# An antibody Fv against a glutaredoxin domain-containing protein

The surface covered by this antibody Fv was a short helix and the loops on either side of it, a mixture of small polar side chains and hydrophobic ones. It belonged to a glutaredoxin domain-containing protein from unclassified Candidatus Methanoperedenaceae.

Target sequence: MKVQVYTTDLCPNCKRLKKALESQKKAYKEVKMATSEALTELNMNGVFTMAAPVLQVEDTFYTYEKLFKDDDLDLELLKRILKDVEEDVEEDVEEDVEEDVEEAEEIGEVSA

Starting Fv: VH: EVQLVESGGGLVQPGGSLRLSCAASEFTLGSYSMSWVRQAPGKGLEWVSVITSKGYTKYADSVKGRFTISRDSSKNTLYLQMNSLRAEDTAVYYCARLDWSTFFTYWGQGTLVTVSS VL: DIQMTQPPSPLFASVGDRVTITCRASQSVYEFLAWYQQKPGKAPKLLIYKATDLHSGVPSRFSGSGSETEFTLTISSLQPDDFATYYCQQFLSGDWTFGQGTKVEIK

Co-folded model of the target and the binder:
């Protein structure tokens, strides 16, 4: 299941979200928001802000405003969002396959 | 070549409504993010609204709640419904296609909207 | 939110001059900046995207430079066709803010 965290530099709330995902043993890919590929993907999916972090689970995007209240991460909401996401278990030599695909693509807003 | 042709501009009283159209040719309008950008007489450019290929929309604060962007894929046409018009909405309105949902690559010729008593 | 500032208009120049137009962002927009040319009574035309990338069909005398908050459009040898107004525009945030424009006029 695709899980990505879009981040900016010097972002305390990005660290909070990443730590929460790690404590729930959920694998994720970190994506820098200030890249052409991220900007295109976020805009195409109606995320028009650079307010970090943004959490993506499959085709659904959760913005800072949805995930946080006054810089407090909503852990109950996060648990519900991640309920069907597989845990990252060390004893299984499973890779995060999302990393291998995402970086190879140059994305435009052109539908195929 | 890519063409965008705006129509529907005219003179309207404050509080009135107007619908602008932008007919696209040589590309499928629904496959791109599309935008309205306006320019008041003698002034600079101001972004107004966007609709993405997936149907997400956004509006400038100055028009939010009064303007609605939409499209009709069967007519390959973009629309801007403008309600509760004000004198400060007087401008040439341009239709523009975004590449990569980012910058404005192709522009129409514009249509003039005048809001005056 | 992100404000784009261009120098006062007009900028006077002669054919053959090297012309530079600056644009400043109120906060970093990285390389996500475009330049447009507009002539009276005409629609804007894209010149440069991603701060430095020349749009197809734009003459090579146009170039862009800069990043973060400071950007420059350069016309290496001004031609008669280049007397126009030039706008910078950020596309990092979804409010697509333009500069006020810089008009290049004949000296």
């Amino acid at each position: 299941m695709k899980v990505q965290v879009y981040t900016t530099d010097l972002c305390p709330n990005c660290k909070r979200l990443k730590k929460a995902l790690e404590s729930q043993k959920k694998a994720y890919k970190e994506v820098k928001m200030a890249t052409s590929e991220a900007l295109t993907e976020l805009n195409m999916n109606g995320v028009f802000t650079m307010a970090a972090p943004v959490l993506q689970v499959e085709d659904t995007f959760y913005t800072y405003e949805k995930l946080f209240k006054d810089d407090d991460l909503d852990l109950e909401l996060l648990k519900r969002i991640l309920k069907d996401v597989e845990e990252d278990v060390e004893e299984d030599v499973e890779e995060d396959v999302e990393e291998d695909v995402e970086e190879a693509e140059e994305i435009g807003e052109v539908s195929a | 070549e890519v063409q965008l042709v705006e129509s529907g501009g005219g003179l309207v009283q404050p509080g009135g409504s107007l619908r602008l159209s932008c007919a696209a040719s040589e590309f499928t309008l629904g496959s791109y993010s599309m935008s309205w950008v306006r320019q008041a007489p003698g002034k600079g450019l101001e972004w107004v609204s966007v609709i993405t290929s997936k149907g997400y929309t956004k509006y400038a604060d100055s028009v939010k709640g009064r303007f609605t962007i939409s499209r009709d894929s069967s007519k390959n046409t973009l629309y801007l419904q403008m309600n509760s018009l004000r004198a400060e909405d007087t401008a040439v309105y341009y239709c523009a296609r975004l590449d990569w949902s980012t910058f404005f690559t192709y522009w129409g010729q514009g249509t003039l909207v005048t809001v005056s008593s | 939110d992100i404000q784009m500032t261009q120098p006062p208009s007009p900028l006077f120049a002669s054919v053959g001059d090297r012309v530079t137009i600056t644009c400043r962002a109120s906060q970093s927009v990285y390389e996500f900046l475009a330049w447009y040319q507009q002539k009276p009574g005409k629609a804007p035309k894209l010149l440069i995207y991603k701060a430095t990338d020349l749009h197809s069909g734009v003459p090579s005398r146009f170039s862009g430079s800069g990043s973060e908050t400071e950007f420059t459009l350069t016309i290496s040898s001004l031609q008669p066709d280049d007397f126009a107004t030039y706008y910078c525009q950020q596309f990092l945030s979804g409010d697509w803010t333009f500069g006020q424009g810089t008009k290049v006029e004949i000296k």

The helix presented S36, L39, T40, N43, M44 and N45, with A34 and T35 just before it and G46, F48 and M50 in the loop after it. Target residues carry no prefix, while H: and L: mark the binder's heavy and light chains, each numbered sequentially.

Nothing was measured: the structures were generated computationally, and the effects on binding were predicted from them. Each step added substitutions to the incumbent, the best design up to that point, and was compared with it.

## Step 1

H:K54R + H:Y56A ranked worse than the starting design. In CDR-H2, the arginine kept the lysine's hydrogen bond to N45 and added a salt bridge to E41. The alanine, however, only grazed N45, G46 and F48, where the tyrosine had lain. Losing the ring probably cost more than the charge pair returned.

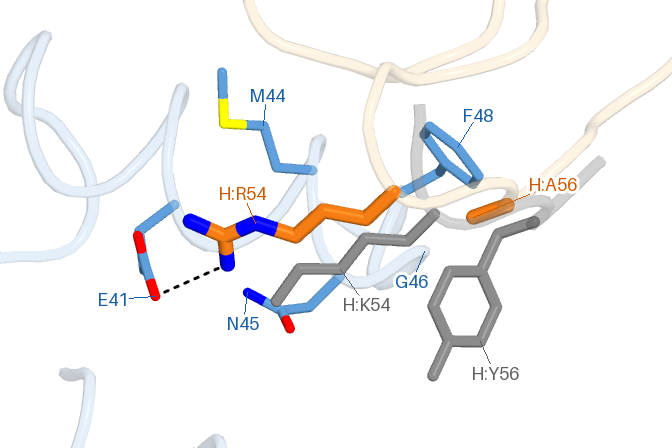
H:Y56A and H:K54R near E41, M44, N45, G46 and F48, with old side chains in gray, new ones in orange and target residues in blue. Only one of the repeated predictions is pictured each time, with dashes for its possible hydrogen bonds; some don't hold up in repeat predictions, and the text doesn't count them.

## Step 2

With H:T52Y + H:S101L, the modelled interaction got weaker. H:T52 in CDR-H2 had hydrogen-bonded to the M44 backbone and touched F48, while the backbone of H:S101 in CDR-H3 had bonded to N43. The Fv now docked differently, with the tyrosine on N45 and G46 and the leucine over at E65 and K66, perhaps because the original arrangement lacked room for them.

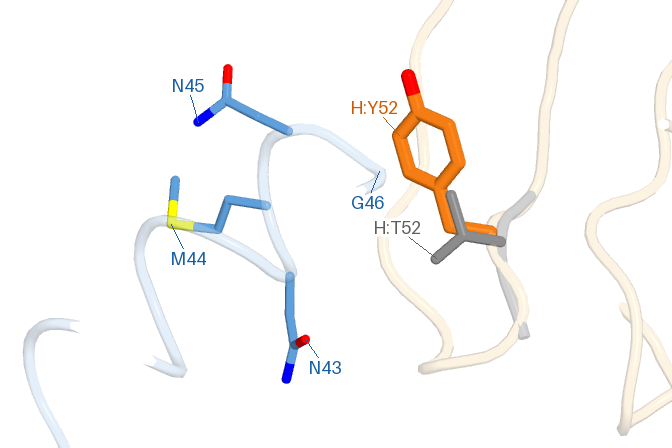
H:T52Y beside N43, M44, N45 and G46, with the old binder superposed on the new pose.

## Step 3

H:S33N + L:F32W + L:W96V ranked far worse, and the complex could not be modelled reliably. H:S33 had made no consistent contact, but L:F32 in CDR-L1 had covered A34, T35, S36 and L39, and L:W96 in CDR-L3 had rested against F48. Enlarging one ring while removing the other may have disturbed both ends of the site.

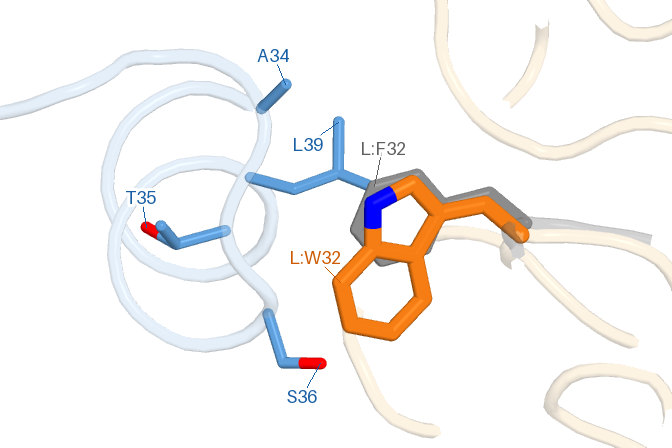
L:F32W near A34, T35, S36 and L39, with the variant placed in the earlier design's pose.

## Step 4

H:S31N + H:Y32P + H:S101N made the modelled interaction much weaker. The contacts did not explain this: neither CDR-H1 position engaged the target steadily before or after, and H:N101 kept the backbone bond to N43 while also reaching M44. Proline may have strained CDR-H1, but it was not tested alone.

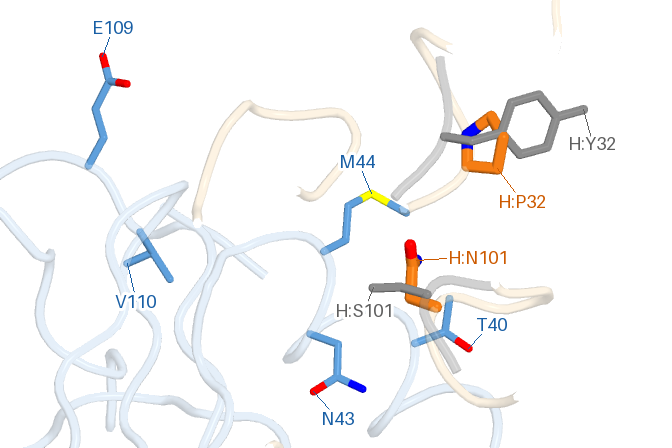
H:S101N and H:Y32P, shown with T40, N43, M44, E109 and V110.

## Step 5

The pair H:T57L + L:G94W ranked far below the incumbent, with no dependable placement on the target. H:T57 had only brushed F48, whereas L:G94 in CDR-L3 had formed a backbone-to-backbone hydrogen bond with it. Glycine lets main chains approach closely, and a tryptophan plausibly obstructed that approach.

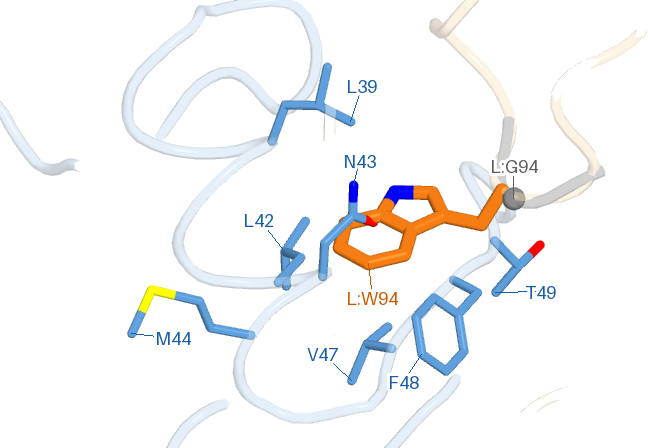
L:G94W overlaid in the earlier design's pose, near L39, L42, N43, V47 and F48.

## Step 6

After H:S101V + L:Y30L, the design ranked far worse. H:S101 had supplied its backbone bond to N43, and L:Y30 in CDR-L1 had leaned on A34. The variant's position was too uncertain to show what became of either contact, so the cause stayed open.

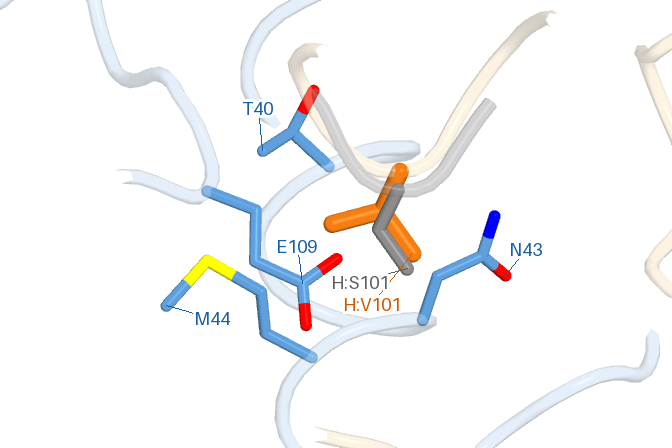
H:S101V near T40, N43 and M44, with the variant superposed on the earlier design's pose.

## Step 7

H:S33N + L:G94N weakened the modelled interaction, leaving the starting design as the incumbent. H:N33, like the serine, found no steady partner. The Fv adopted another pose, in which L:N94 touched G46 and bonded to its backbone, replacing the glycine's link to F48. As in step 5, this suggested that the original fit left little room for a side chain there.

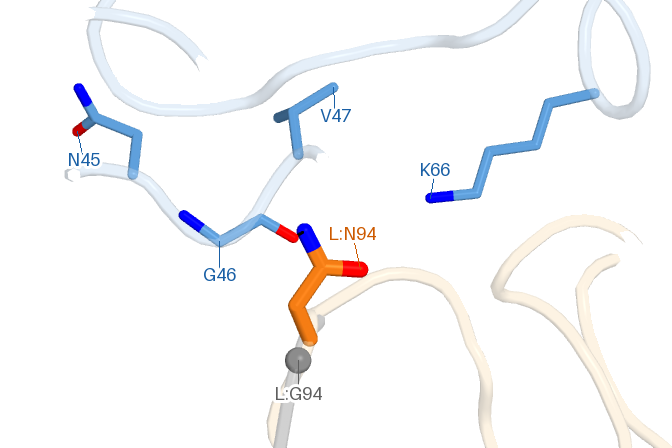
L:G94N with N45, G46, V47 and K66, the old binder overlaid on the new pose.

## Step 8

H:Y56H + L:L92Y ranked better and became the incumbent. The histidine gave up the tyrosine's contact with F48, but stayed against N45 and G46 and added a hydrogen bond to the N45 backbone. In CDR-L3, the leucine had reached only M50, whereas L:Y92 spanned A34, L39 and M50. A broad ring seemed well suited to that hydrophobic patch, although either substitution could have produced the gain.

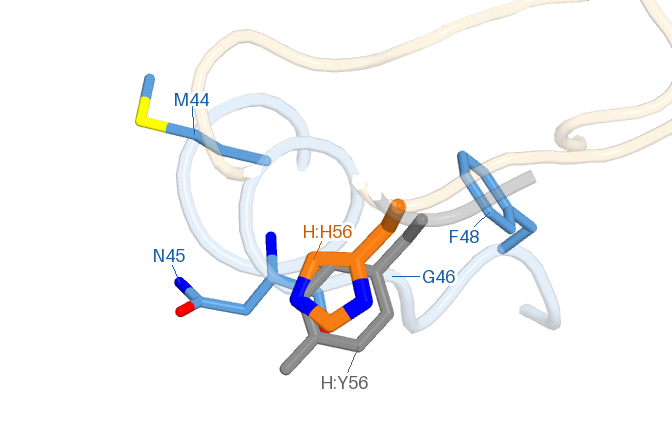
H:Y56H beside M44, N45, G46 and F48.

## Step 9

L:Y30G + L:F91W ranked far worse than the new incumbent. Glycine abandoned the contact with A34, while the tryptophan pressed against L39, which the phenylalanine had hardly reached. The Fv shifted, L:Y92 came off L39, and H:H56 lost its bond to N45. The added bulk may have gained its contact at the expense of existing ones.

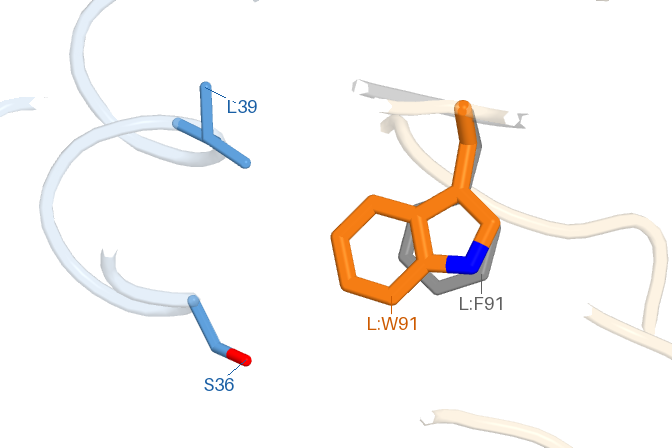
L:F91W next to S36 and L39.

## Step 10

The modelled interaction of the H:V50P + L:Y30L variant was much weaker. Both positions kept their partners, F48 and A34 respectively, and the differences appeared in CDR-H3. H:W100 and H:S101 lost their backbone bonds to T40 and N43, while H:W100 gained contact with S36 and H:T102 with N43. That packing was apparently a poor exchange for the hydrogen bonds.

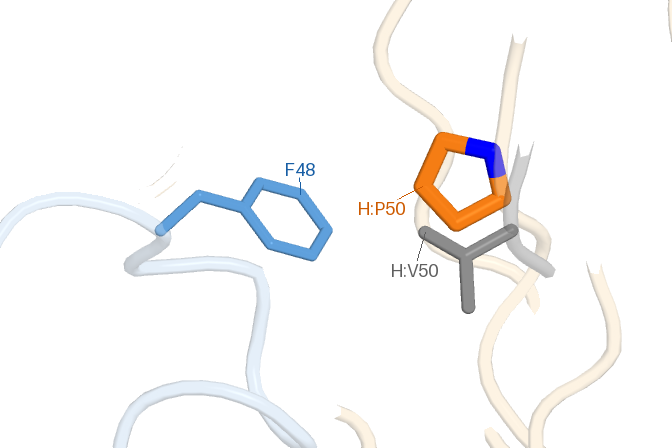
H:V50P beside F48.

## Step 11

H:W100T + L:F32L + L:Y92V ranked far worse. H:T100 retained the backbone bond to T40 and added a hydrogen bond to S36. Both smaller light-chain residues let go of L39, however, and L:V92 also lost A34. Hydrogen bonds to N43, N45 and F48 disappeared elsewhere, hinting that the two light-chain rings had helped seat the whole Fv.

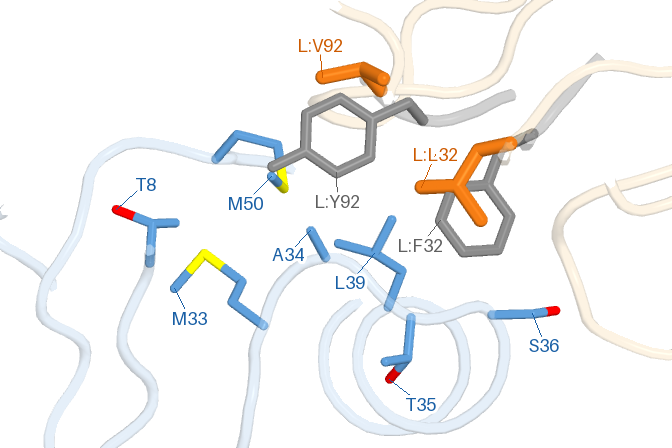
L:F32L and L:Y92V around A34, T35, S36, L39 and M50.

## Step 12

With H:T102D + L:F32S, the modelled interaction weakened sharply. In CDR-H3, the threonine had only skimmed the helix, and the aspartate made a hydrogen bond to S36. The serine, though, reduced the phenylalanine's broad coverage to a glancing contact with L39, and CDR-H2 lost its bonds to the M44 and N45 backbones. The new polar contact seemingly could not offset these losses.

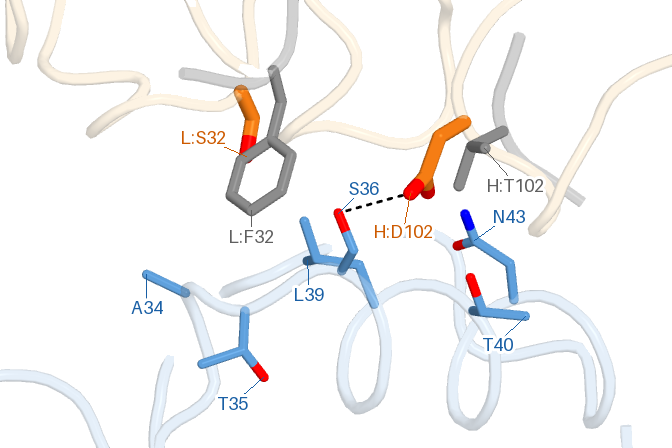
L:F32S and H:T102D with A34, T35, S36, L39, T40 and N43.

## Step 13

The combination H:T52P + H:S101Y + H:T102S ranked far worse. Proline, which cannot donate a hydrogen bond, touched G46 in place of M44 and F48, and H:Y101 traded the N43 bond for contact with L39. In the shifted pose, H:S102 and H:S33 bonded to N43, but H:K54 and H:H56 lost their bonds to N45. Loosening CDR-H2 probably outweighed the gains.

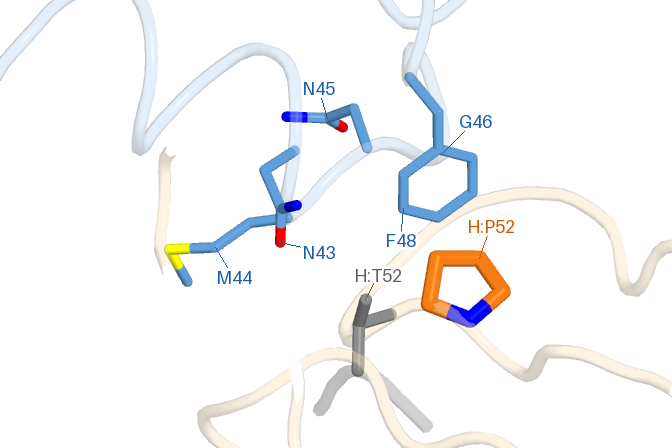
H:T52P near N43, M44, N45, G46 and F48.

## Step 14

L:F32S + L:Y92L gave a weaker modelled interaction. Leucine still reached A34, L39 and M50, as the tyrosine had, while the serine left T35 and S36 and scarcely met A34 or L39. Removal of the L:F32 ring was therefore the likelier cause, consistent with step 12.

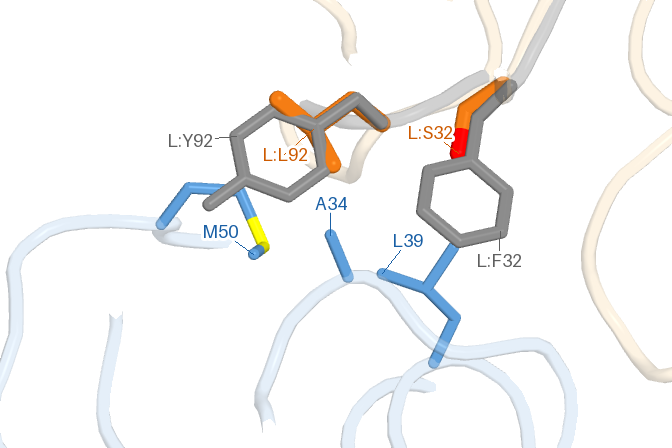
L:Y92L and L:F32S near A34, L39 and M50, with the old binder superposed on the new pose.

## Step 15

H:H56F + H:K58Y + H:W100G strengthened the modelled interaction, and all three were kept. H:F56 gave up the histidine's hydrogen bond but covered F48 as well as N45 and G46, and H:Y58 replaced the lysine against F48 with another ring. H:G100 shed the tryptophan's packing on T40 yet preserved the backbone bond, and L:K50 in CDR-L2 gained a hydrogen bond to S36. A more aromatic pocket for F48 and a less crowded helix were both plausible explanations, and this step could not separate them.

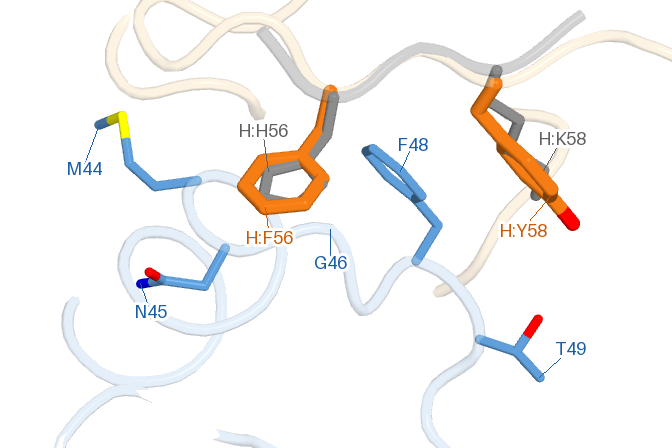
H:H56F and H:K58Y around M44, N45, G46, F48 and T49.

## The resulting design

The best design overall came from step 15. It carried H:Y56F + H:K58Y + H:W100G + L:L92Y relative to the start, ranked better than the start, and had a confidently predicted interface.

Final Fv: VH: EVQLVESGGGLVQPGGSLRLSCAASEFTLGSYSMSWVRQAPGKGLEWVSVITSKGFTYYADSVKGRFTISRDSSKNTLYLQMNSLRAEDTAVYYCARLDGSTFFTYWGQGTLVTVSS VL: DIQMTQPPSPLFASVGDRVTITCRASQSVYEFLAWYQQKPGKAPKLLIYKATDLHSGVPSRFSGSGSETEFTLTISSLQPDDFATYYCQQFYSGDWTFGQGTKVEIK

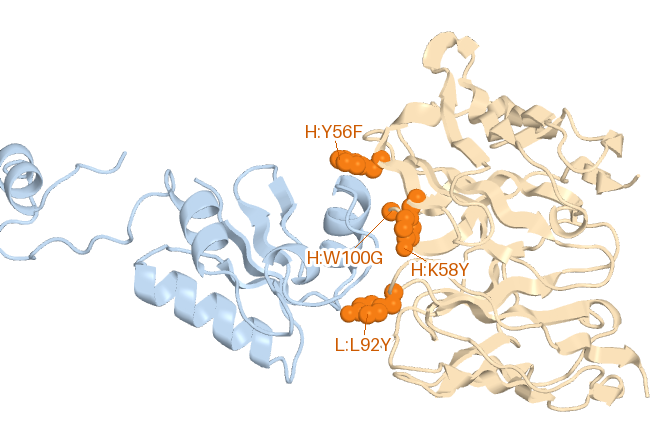
The whole final complex, with the target in pale blue, the binder in pale orange and side chains that differ from the start as orange spheres.

## What the target wanted from a binder

Because substitutions always came in groups, preferences at single positions remained inferences. The predictions favored surrounding F48 with the rings of H:F56, H:Y58 and L:W96, supported by the compact H:V50 and H:T52, with glycine at L:94 pairing with its backbone. At the other end, they favored aromatic cover of the patch around A34, L39 and M50 by L:Y30, L:F32 and L:Y92.

The favored polar contacts ran from H:K54 to N45, from L:K50 to S36, from L:S93 to the M50 backbone, and from the H:G100 backbone to T40, a bond that needed no side chain on the binder.

The predictions went against designs that stripped the ring from H:56, L:30 or L:32, added bulk at L:91, L:94 or H:101, or put proline at H:32, H:50 or H:52. A new salt bridge or hydrogen bond did not rescue variants that gave up the packing at H:56 or L:32.